# Nanobody replacements at the surface of ribosome-binding factor A

The starting design is a 125-residue nanobody that sits across a short loop and the adjoining helices of its target, ribosome-binding factor A from an FCB group bacterium. All structures and binding effects here are computed, not measured.

Target sequence: MNPRRTQQIANRIQMLVSEILQREISDPRLNTLVVNRVELARDGSFARVYVSSYQTDIDADDVQKVLKKASGFIRKNLAGKLDMRIVPALRFQWDNSVKEGEEILSAIRKLNAEES

Starting design: QVQLVESGGGSVQAGGSLRLSCVASGDIDSLYYMGWFRQAPGKEREGVAALLVDSRNTYYADSVKGRFTVSLDNAKNTVYLQMNSLKPEDTALYYCAANDEPSKHVLRPEEYAYWGQGTQVTVSA

The two are predicted to dock like this:
């Protein structure tokens, strides 16, 4: 698969996984995650999904365990939304590069999470 | 592969309390949510209360908030429903349920894969 097509699919996966986490899951450890970027393998067999959270008290190792447990569900929902013959397996990875905004967003998150 | 067995049902007068228990066995490490549902005669099964197995976040139907409490004892693989201030409209067959996936709607019966056989709760006026 050429690099341009690979990047277009990666960007679409980022958008769709963000929607699935936010709209299809009520677990607050997952539906407050931010999908920062996606790296798609050149053969399309798997996608590495980089995530972070604006919650300051979240345990990244616990979230990764929960994401592994939920990855089949997320991939199944992705398959229903992604118009491709082969849907990549999802590998989630914690992205430490966005931790700086966590304290500001924690108050906002509390107000917004009341409806989840 | 997951078995759920309820107990603790019975008859009580309005204003009374009951505590339901549900013991889970089998492939329980995969469970995501556990919860309680109820079905009154002639009505559809409805969600009562549920929790996340790992974090113990809880969810309640509006009709039972403040009166019912769901909890989990990991050492005994047992989920409880403490029912206080019981009303005649709480009369129903109560089911324990579990699923192994995240859900959009934690209190909807169609989101749950595993079910117990139910325990009867009867609240007289």
């Amino acid at each position: 698969m050429n690099p341009r097509r690979t990047q277009q699919i990666a960007n679409r996966i980022q958008m769709l996984v963000s929607e699935i986490l936010q709209r299809e899951i009520s677990d607050p450890r997952l539906n407050t995650l931010v999908v920062n970027r996606v790296e798609l393998a050149r053969d399309g067999s798997f996608a590495r999904v980089y995530v972070s959270s604006y919650q300051t008290d979240i345990d990244a190792d616990d979230v990764q365990k929960v994401l592994k447990k939920a990855s089949g569900f997320i991939r199944k929902n992705l398959a229903g939304k992604l118009d491709m013959r082969i849907v990549p397996a999802l590998r989630f990875q914690w992205d430490n590069s966005v931790k700086e905004g966590e304290e500001i967003l924690s108050a906002i998150r509390k107000l917004n999470a009341e409806e989840s | 592969q997951v078995q759920l067995v309820e107990s603790g049902g019975g008859s009580v007068q309005a204003g009374g309390s009951l505590r339901l228990s549900c013991v889970a066995s089998g492939d329980i490490d995969s469970l995501y949510y556990m919860g309680w549902f109820r079905q009154a005669p002639g009505k559809e099964r409805e969600g009562v209360a549920a929790l996340l197995v790992d974090s113990r976040n809880t969810y309640y139907a509006d009709s039972v908030k403040g009166r019912f409490t769901v909890s989990l004892d990991n050492a005994k693989n047992t989920v409880y429903l403490q029912m206080n201030s019981l009303k005649p409209e709480d009369t129903a067959l109560y089911y324990c349920a579990a699923n192994d996936e995240p859900s959009k709607h934690v209190l909807r019966p169609e989101e749950y894969a595993y079910w117990g056989q139910g325990t009867q709760v009867t609240v007289s006026a």

Numbering is sequential along each chain, not by antibody convention. In CDR1, Tyr32 lies against target Asp27, Val66 and Lys69. In CDR2, Leu52 meets target Asp27, and Asp54 pairs with target Lys69. CDR3 places Glu101 and Pro102 against target Phe73, while Ser103 and Lys104 form main-chain hydrogen bonds with target Ser26 and Glu24. Each trial makes replacements in the baseline, the best binder so far.

## Trial 1: Glu101Asp/Pro102Phe

Binder Glu101 touches target Phe73 and forms a salt bridge with Lys76; binder Pro102 nestles against target Ile25, Ala70 and Phe73. For this variant, we'd expect weaker binding than the baseline's. No reliable pose emerges. A shorter acid may reach poorly, or phenylalanine may crowd the proline's site.

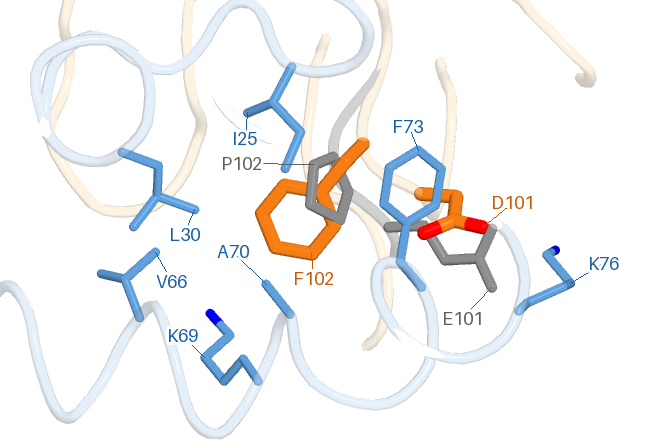
Glu101Asp/Pro102Phe near target Ile25, Phe73 and Lys76, with old side chains gray, new ones orange and target residues blue. Only one of the repeated predictions is pictured each time, with dashes for its possible hydrogen bonds; a bond that most other predictions lack is treated as absent in the text.

## Trial 2: Ser30Arg/Glu101Asp

Binder Ser30 grazes target Lys69, and binder Glu101 engages target Phe73 and Lys76. With both replaced, the nanobody is predicted to bind far more loosely. Its placement is uncertain. Arginine may repel the nearby lysine, or aspartate may be too short, but the effects cannot be separated.

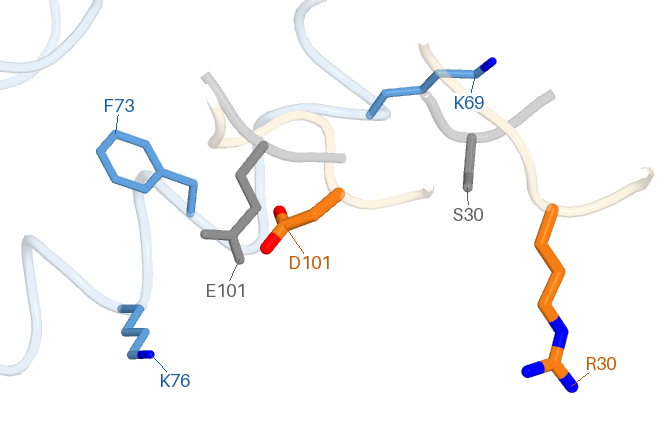
Ser30Arg/Glu101Asp with target Lys69, Phe73 and Lys76.

## Trial 3: Glu101Gln/Val106Leu

Binder Glu101 pairs with target Lys76, while binder Val106 only brushes target Ser26. The mutant is expected to bind less avidly than the baseline. With no dependable pose, either the lost charge or the bulkier leucine could be responsible.

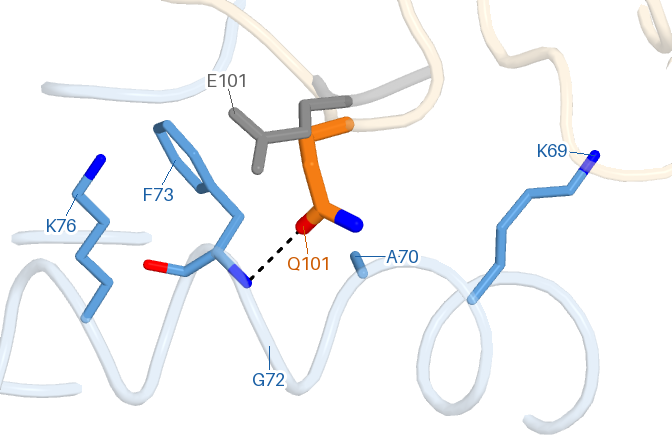
Glu101Gln with target Phe73 and Lys76.

## Trial 4: Leu31Ile/Leu52Asp

Binder Leu31 hydrogen-bonds through its backbone to target Lys69, and binder Leu52 rests on target Asp27. We'd expect this variant to bind far more weakly than the baseline. No clear binding mode appears. Repulsion between the new aspartate and target Asp27 is plausible, although isoleucine may also disturb CDR1.

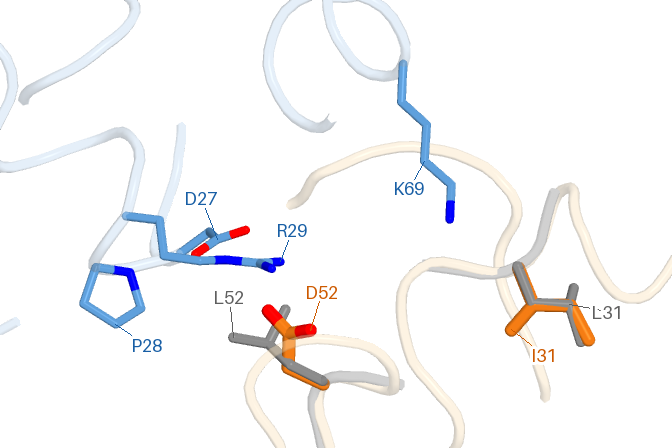
Leu31Ile/Leu52Asp laid onto the earlier pose, with target Asp27 and Lys69.

## Trial 5: Asn57Tyr

Asn57, in CDR2, makes only glancing contact with target Pro28. Once tyrosine takes its place, the nanobody is predicted to bind more tightly. Tyr57 lies against target Pro28 and Arg29, while binder Tyr59 loses its hydrogen bond to the target Ser26 backbone. The broad aromatic ring probably covers the proline better than a small amide can. This variant becomes the baseline.

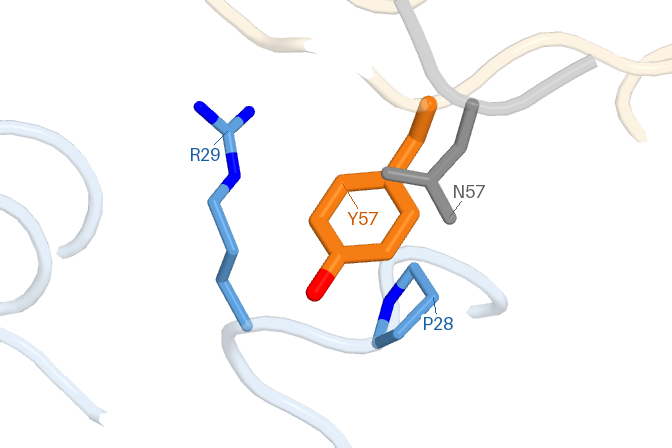
Asn57Tyr with target Pro28 and Arg29.

## Trial 6: Tyr32Leu/Pro102Leu

Binder Tyr32 hydrogen-bonds to target Asp27 and leans on Val66 and Lys69; binder Pro102 contacts target Ile25, Ala70 and Phe73. The mutant is expected to bind far less avidly than the baseline. Its pose is unresolved. Leucine supplies neither tyrosine's hydroxyl nor proline's backbone constraint, and either loss could matter.

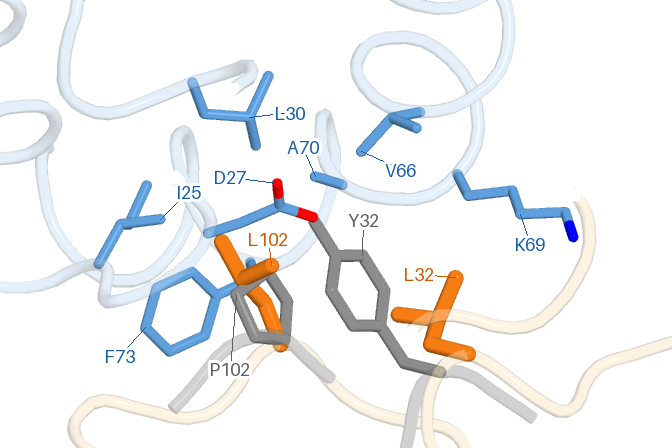
Tyr32Leu/Pro102Leu with target Ile25, Asp27, Val66 and Phe73.

## Trial 7: Tyr33Ile/Tyr57Thr

Binder Tyr33 hydrogen-bonds to target Ser26, and binder Tyr57 covers target Pro28 and Arg29. Here we'd expect weaker binding than the baseline's. Ile33 makes no lasting contact, and Thr57 keeps only the proline. Binder Asp54 and Lys104 gain salt bridges to target Arg29 and Glu24, respectively, which apparently cannot offset losing both tyrosines.

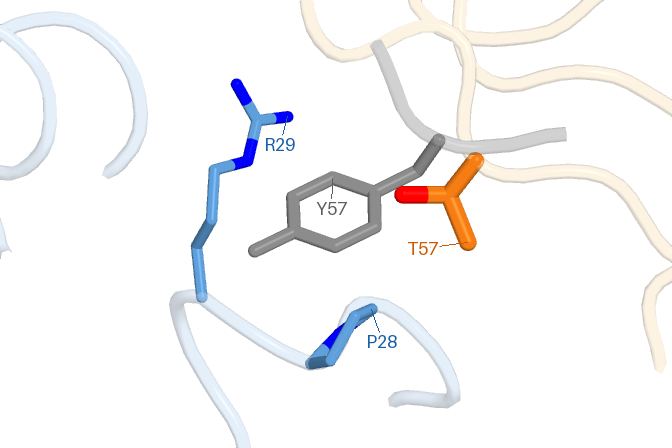
Tyr57Thr with target Pro28 and Arg29.

## Trial 8: Ser30Arg/Leu31Ser

In CDR1, Ser30 skims target Lys69 and the Leu31 backbone hydrogen-bonds to it. With these replacements, the nanobody is predicted to bind more loosely. Both contacts persist; binder Tyr59 regains its bond to target Ser26, and binder Tyr57 leaves target Arg29. The contacts offer no clear explanation, though arginine beside a lysine may be unfavorable.

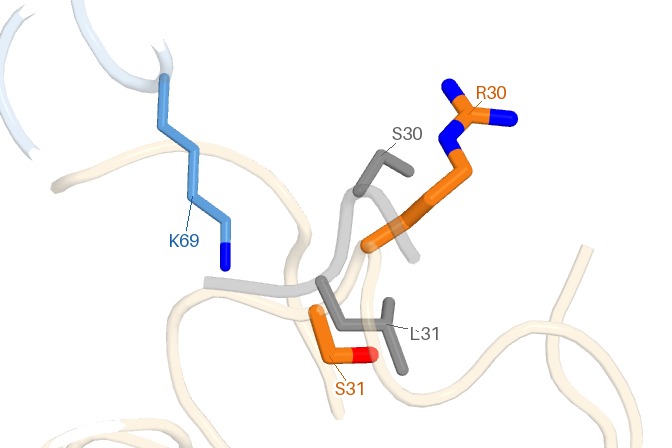
Ser30Arg/Leu31Ser with target Lys69.

## Trial 9: Asp100Leu/Val106Thr

In CDR3, Asp100 has no persistent target contact, and Val106 lightly touches target Ser26. The mutant is expected to bind more avidly than the baseline. Leu100 and Thr106 engage the target no more than their predecessors, so contacts do not explain the gain; an effect on loop shape or charge is possible. Both replacements join Tyr57 in the baseline.

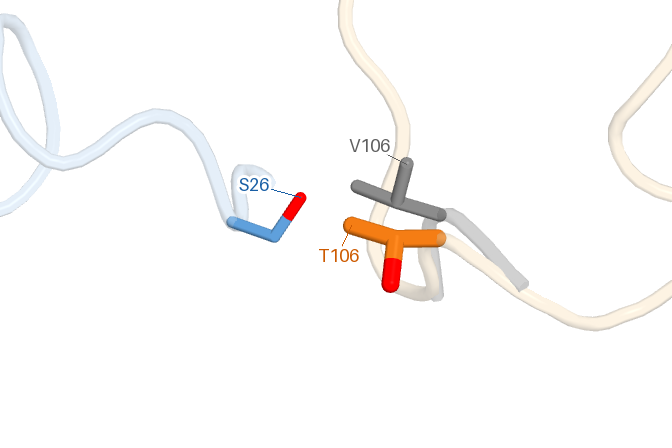
Val106Thr with target Ser26.

## Trial 10: Tyr32His/Tyr33Leu

Binder Tyr32 and Tyr33 hydrogen-bond to target Asp27 and Ser26, respectively. For this variant, we'd expect far weaker binding than the baseline's. It cannot be placed reliably. Histidine has less reach than tyrosine and leucine has no polar group, so both bonds may be lost.

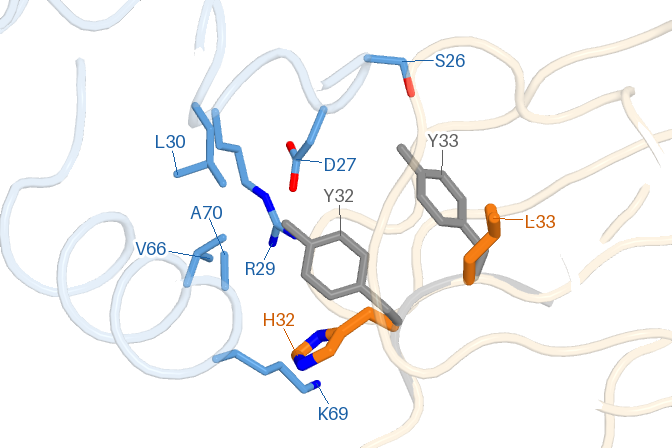
Tyr32His/Tyr33Leu laid onto the earlier pose, with target Ser26 and Asp27.

## Trial 11: Pro102Leu/Lys104Ser

Binder Pro102 sits against target Ile25, Ala70 and Phe73, while binder Lys104 lies along target Glu24, their backbones hydrogen-bonded. Once both are replaced, the nanobody is predicted to bind far more loosely. No convincing pose remains. Every variant lacking Pro102 has fared worse, suggesting that its compact ring matters, though none changes it alone.

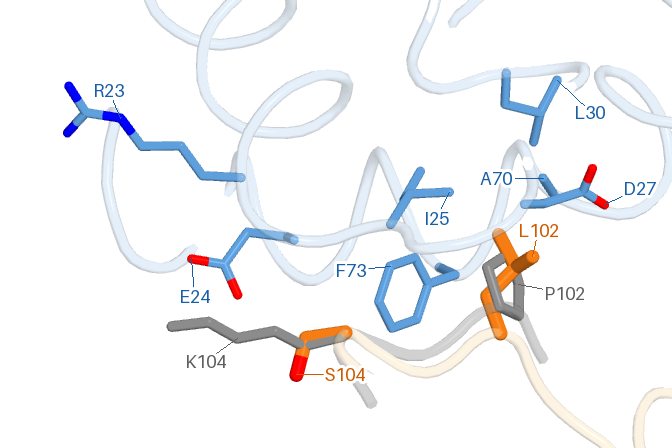
Pro102Leu/Lys104Ser with target Glu24, Ile25, Ala70 and Phe73.

## Trial 12: Tyr32Arg

Binder Tyr32 spans target Asp27, Val66 and Lys69. The mutant is expected to bind far less avidly than the baseline. Its contacts are uncertain. Although arginine could pair with the aspartate, it probably fits the valine poorly and repels the lysine. This single replacement points to a need for tyrosine's shape and chemistry.

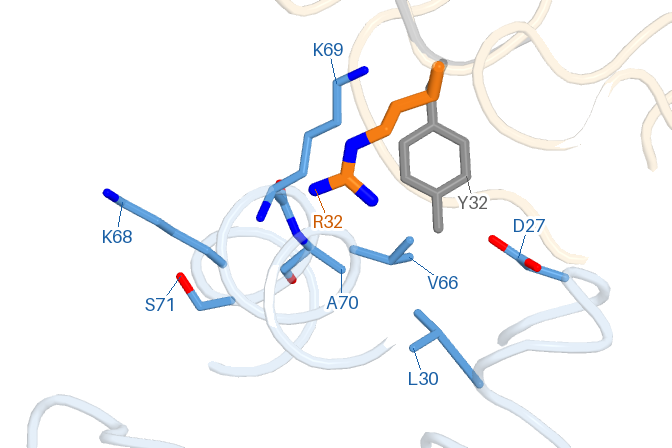
Tyr32Arg laid onto the earlier pose, with target Asp27, Val66 and Lys69.

## Trial 13: Glu101Gln

Binder Glu101 contacts target Phe73 and Lys76. For this variant, we'd expect binding on par with the baseline's. Gln101 stays against the phenylalanine without the salt bridge, suggesting that length matters more than charge. This casts suspicion on Val106Leu in trial 3, although the baseline has since changed. Glu101 is retained.

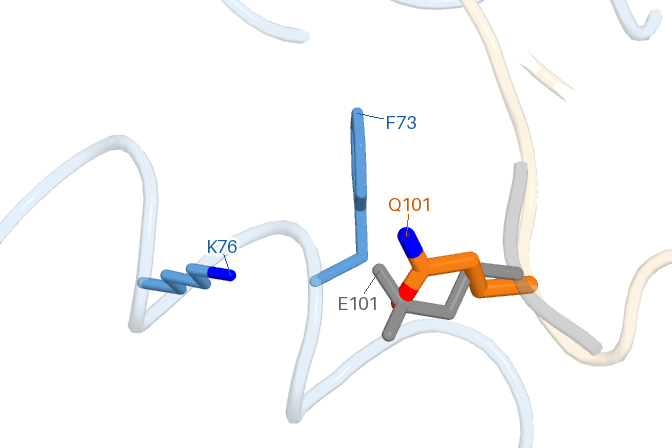
Glu101Gln with target Phe73 and Lys76.

## Trial 14: Ser55Asp

Ser55, in CDR2, just reaches target Arg29. With aspartate there, the nanobody is predicted to bind more loosely. Asp55 finds no stable partner, while binder Asp54 trades its backbone hydrogen bond to target Arg29 for a salt bridge. Adjacent acids may unsettle the loop.

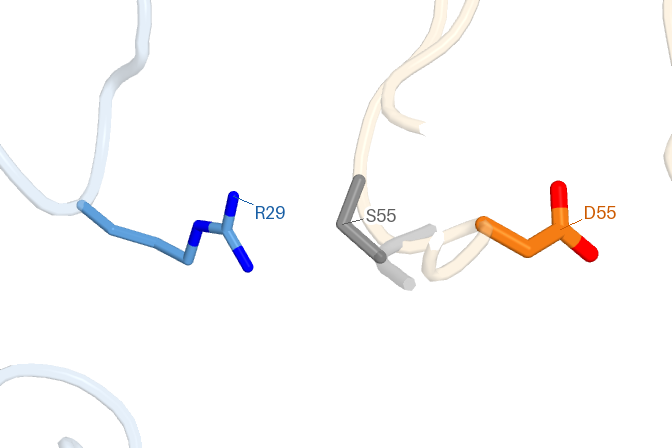
Ser55Asp with target Arg29.

## Trial 15: Tyr57His

In this baseline, binder Tyr57 rests on target Pro28. The mutant is expected to bind less avidly. His57 keeps that contact, but binder Asp54 loses its backbone bond to target Arg29. A smaller, more polar ring probably covers the site less well.

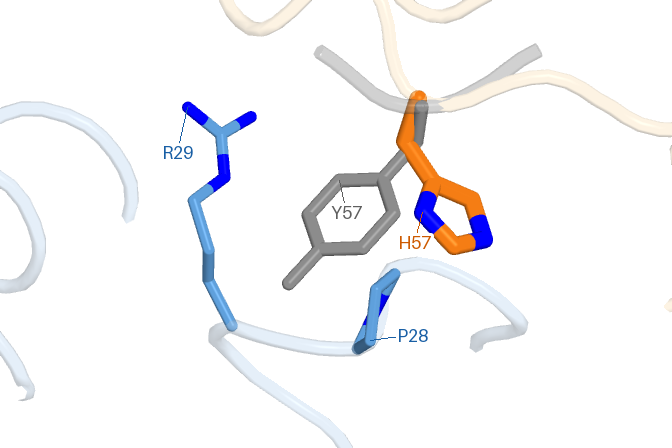
Tyr57His with target Pro28 and Arg29.

## Trial 16: Leu52His

Binder Leu52 fits against target Asp27 and Arg29. Here we'd expect far weaker binding than the baseline's. No trustworthy pose results. Together with trial 4, this suggests that the position needs aliphatic packing despite its charged neighbors.

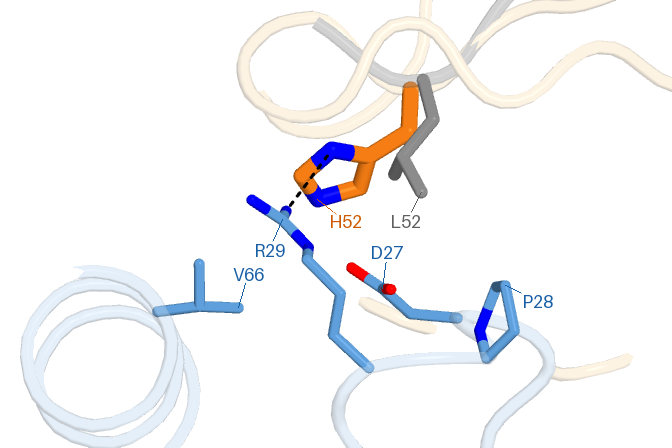
Leu52His with target Asp27, Pro28 and Arg29.

## Trial 17: Asp54Ser

The backbone of binder Asp54 hydrogen-bonds to target Arg29. Once serine is introduced, the nanobody is predicted to bind far more loosely. Ser54 also hydrogen-bonds to that arginine, so the cost may lie in removing negative charge near target Arg29 and Lys69.

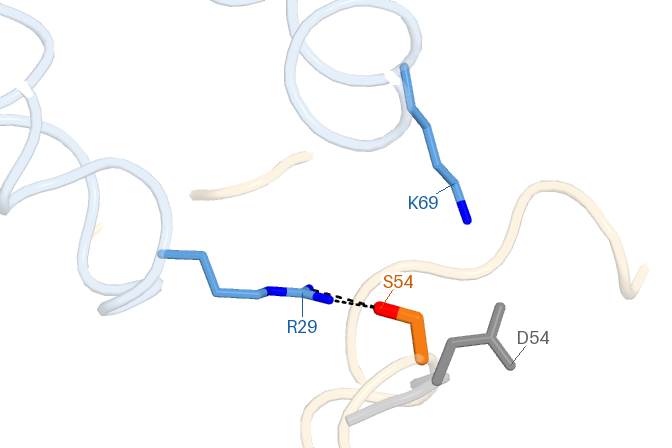
Asp54Ser with target Arg29 and Lys69.

## Trial 18: Lys104Asn

Binder Lys104 holds target Glu24 through packing and a main-chain hydrogen bond. The mutant is expected to bind far less avidly than the baseline. Asn104 keeps these contacts and adds others with target Arg23, Ile25 and Ser26. Binder Tyr59 also engages target Ser26, but binder Tyr33 and Asp54 lose their hydrogen bonds. Those losses, or the missing positive charge beside the glutamate, may outweigh the additions.

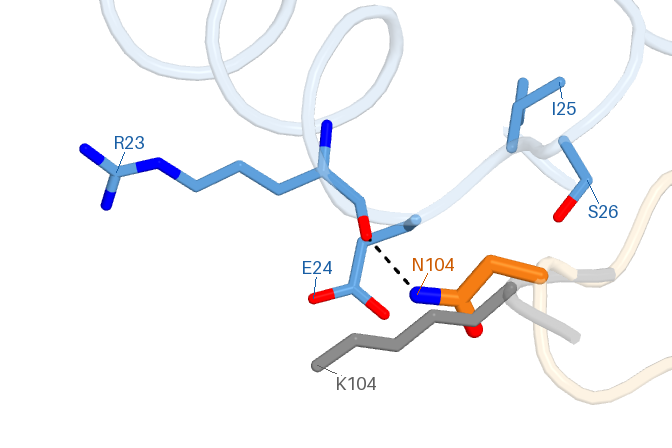
Lys104Asn with target Arg23, Glu24, Ile25 and Ser26.

## The final design and what the target favors

The best design carries Asn57Tyr/Asp100Leu/Val106Thr and is predicted to bind far more strongly than the start. Confidence in its modelled interface is moderate.

Final design: QVQLVESGGGSVQAGGSLRLSCVASGDIDSLYYMGWFRQAPGKEREGVAALLVDSRYTYYADSVKGRFTVSLDNAKNTVYLQMNSLKPEDTALYYCAANLEPSKHTLRPEEYAYWGQGTQVTVSA

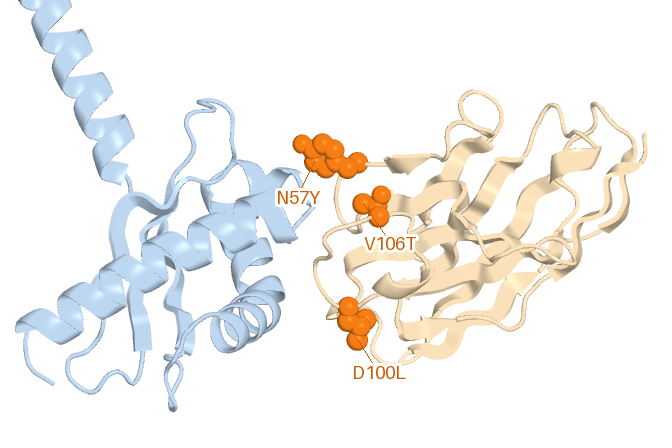
The final complex, with the target pale blue, the binder pale orange and side chains that differ from the start as orange spheres.

The predictions favor a binder that follows target Glu24 through Arg29 and covers the helix face bearing Val66, Lys69, Ala70 and Phe73. On the binder, they favor tyrosine at 32 for packing and hydrogen bonding, aliphatic leucine at 52, an acid at 54, a large aromatic ring at 57 and lysine at 104. Position 101 accepts glutamate or glutamine. Support for Tyr33, Pro102, Leu100 and Thr106 comes only from paired replacements.

The predictions disfavor arginine at binder position 32, polar residues at 52, smaller side chains at 57, a second acid at 55 and possibly arginine at 30. Extra hydrogen bonds or salt bridges alone are a poor guide, since several variants gain them while their predicted binding weakens.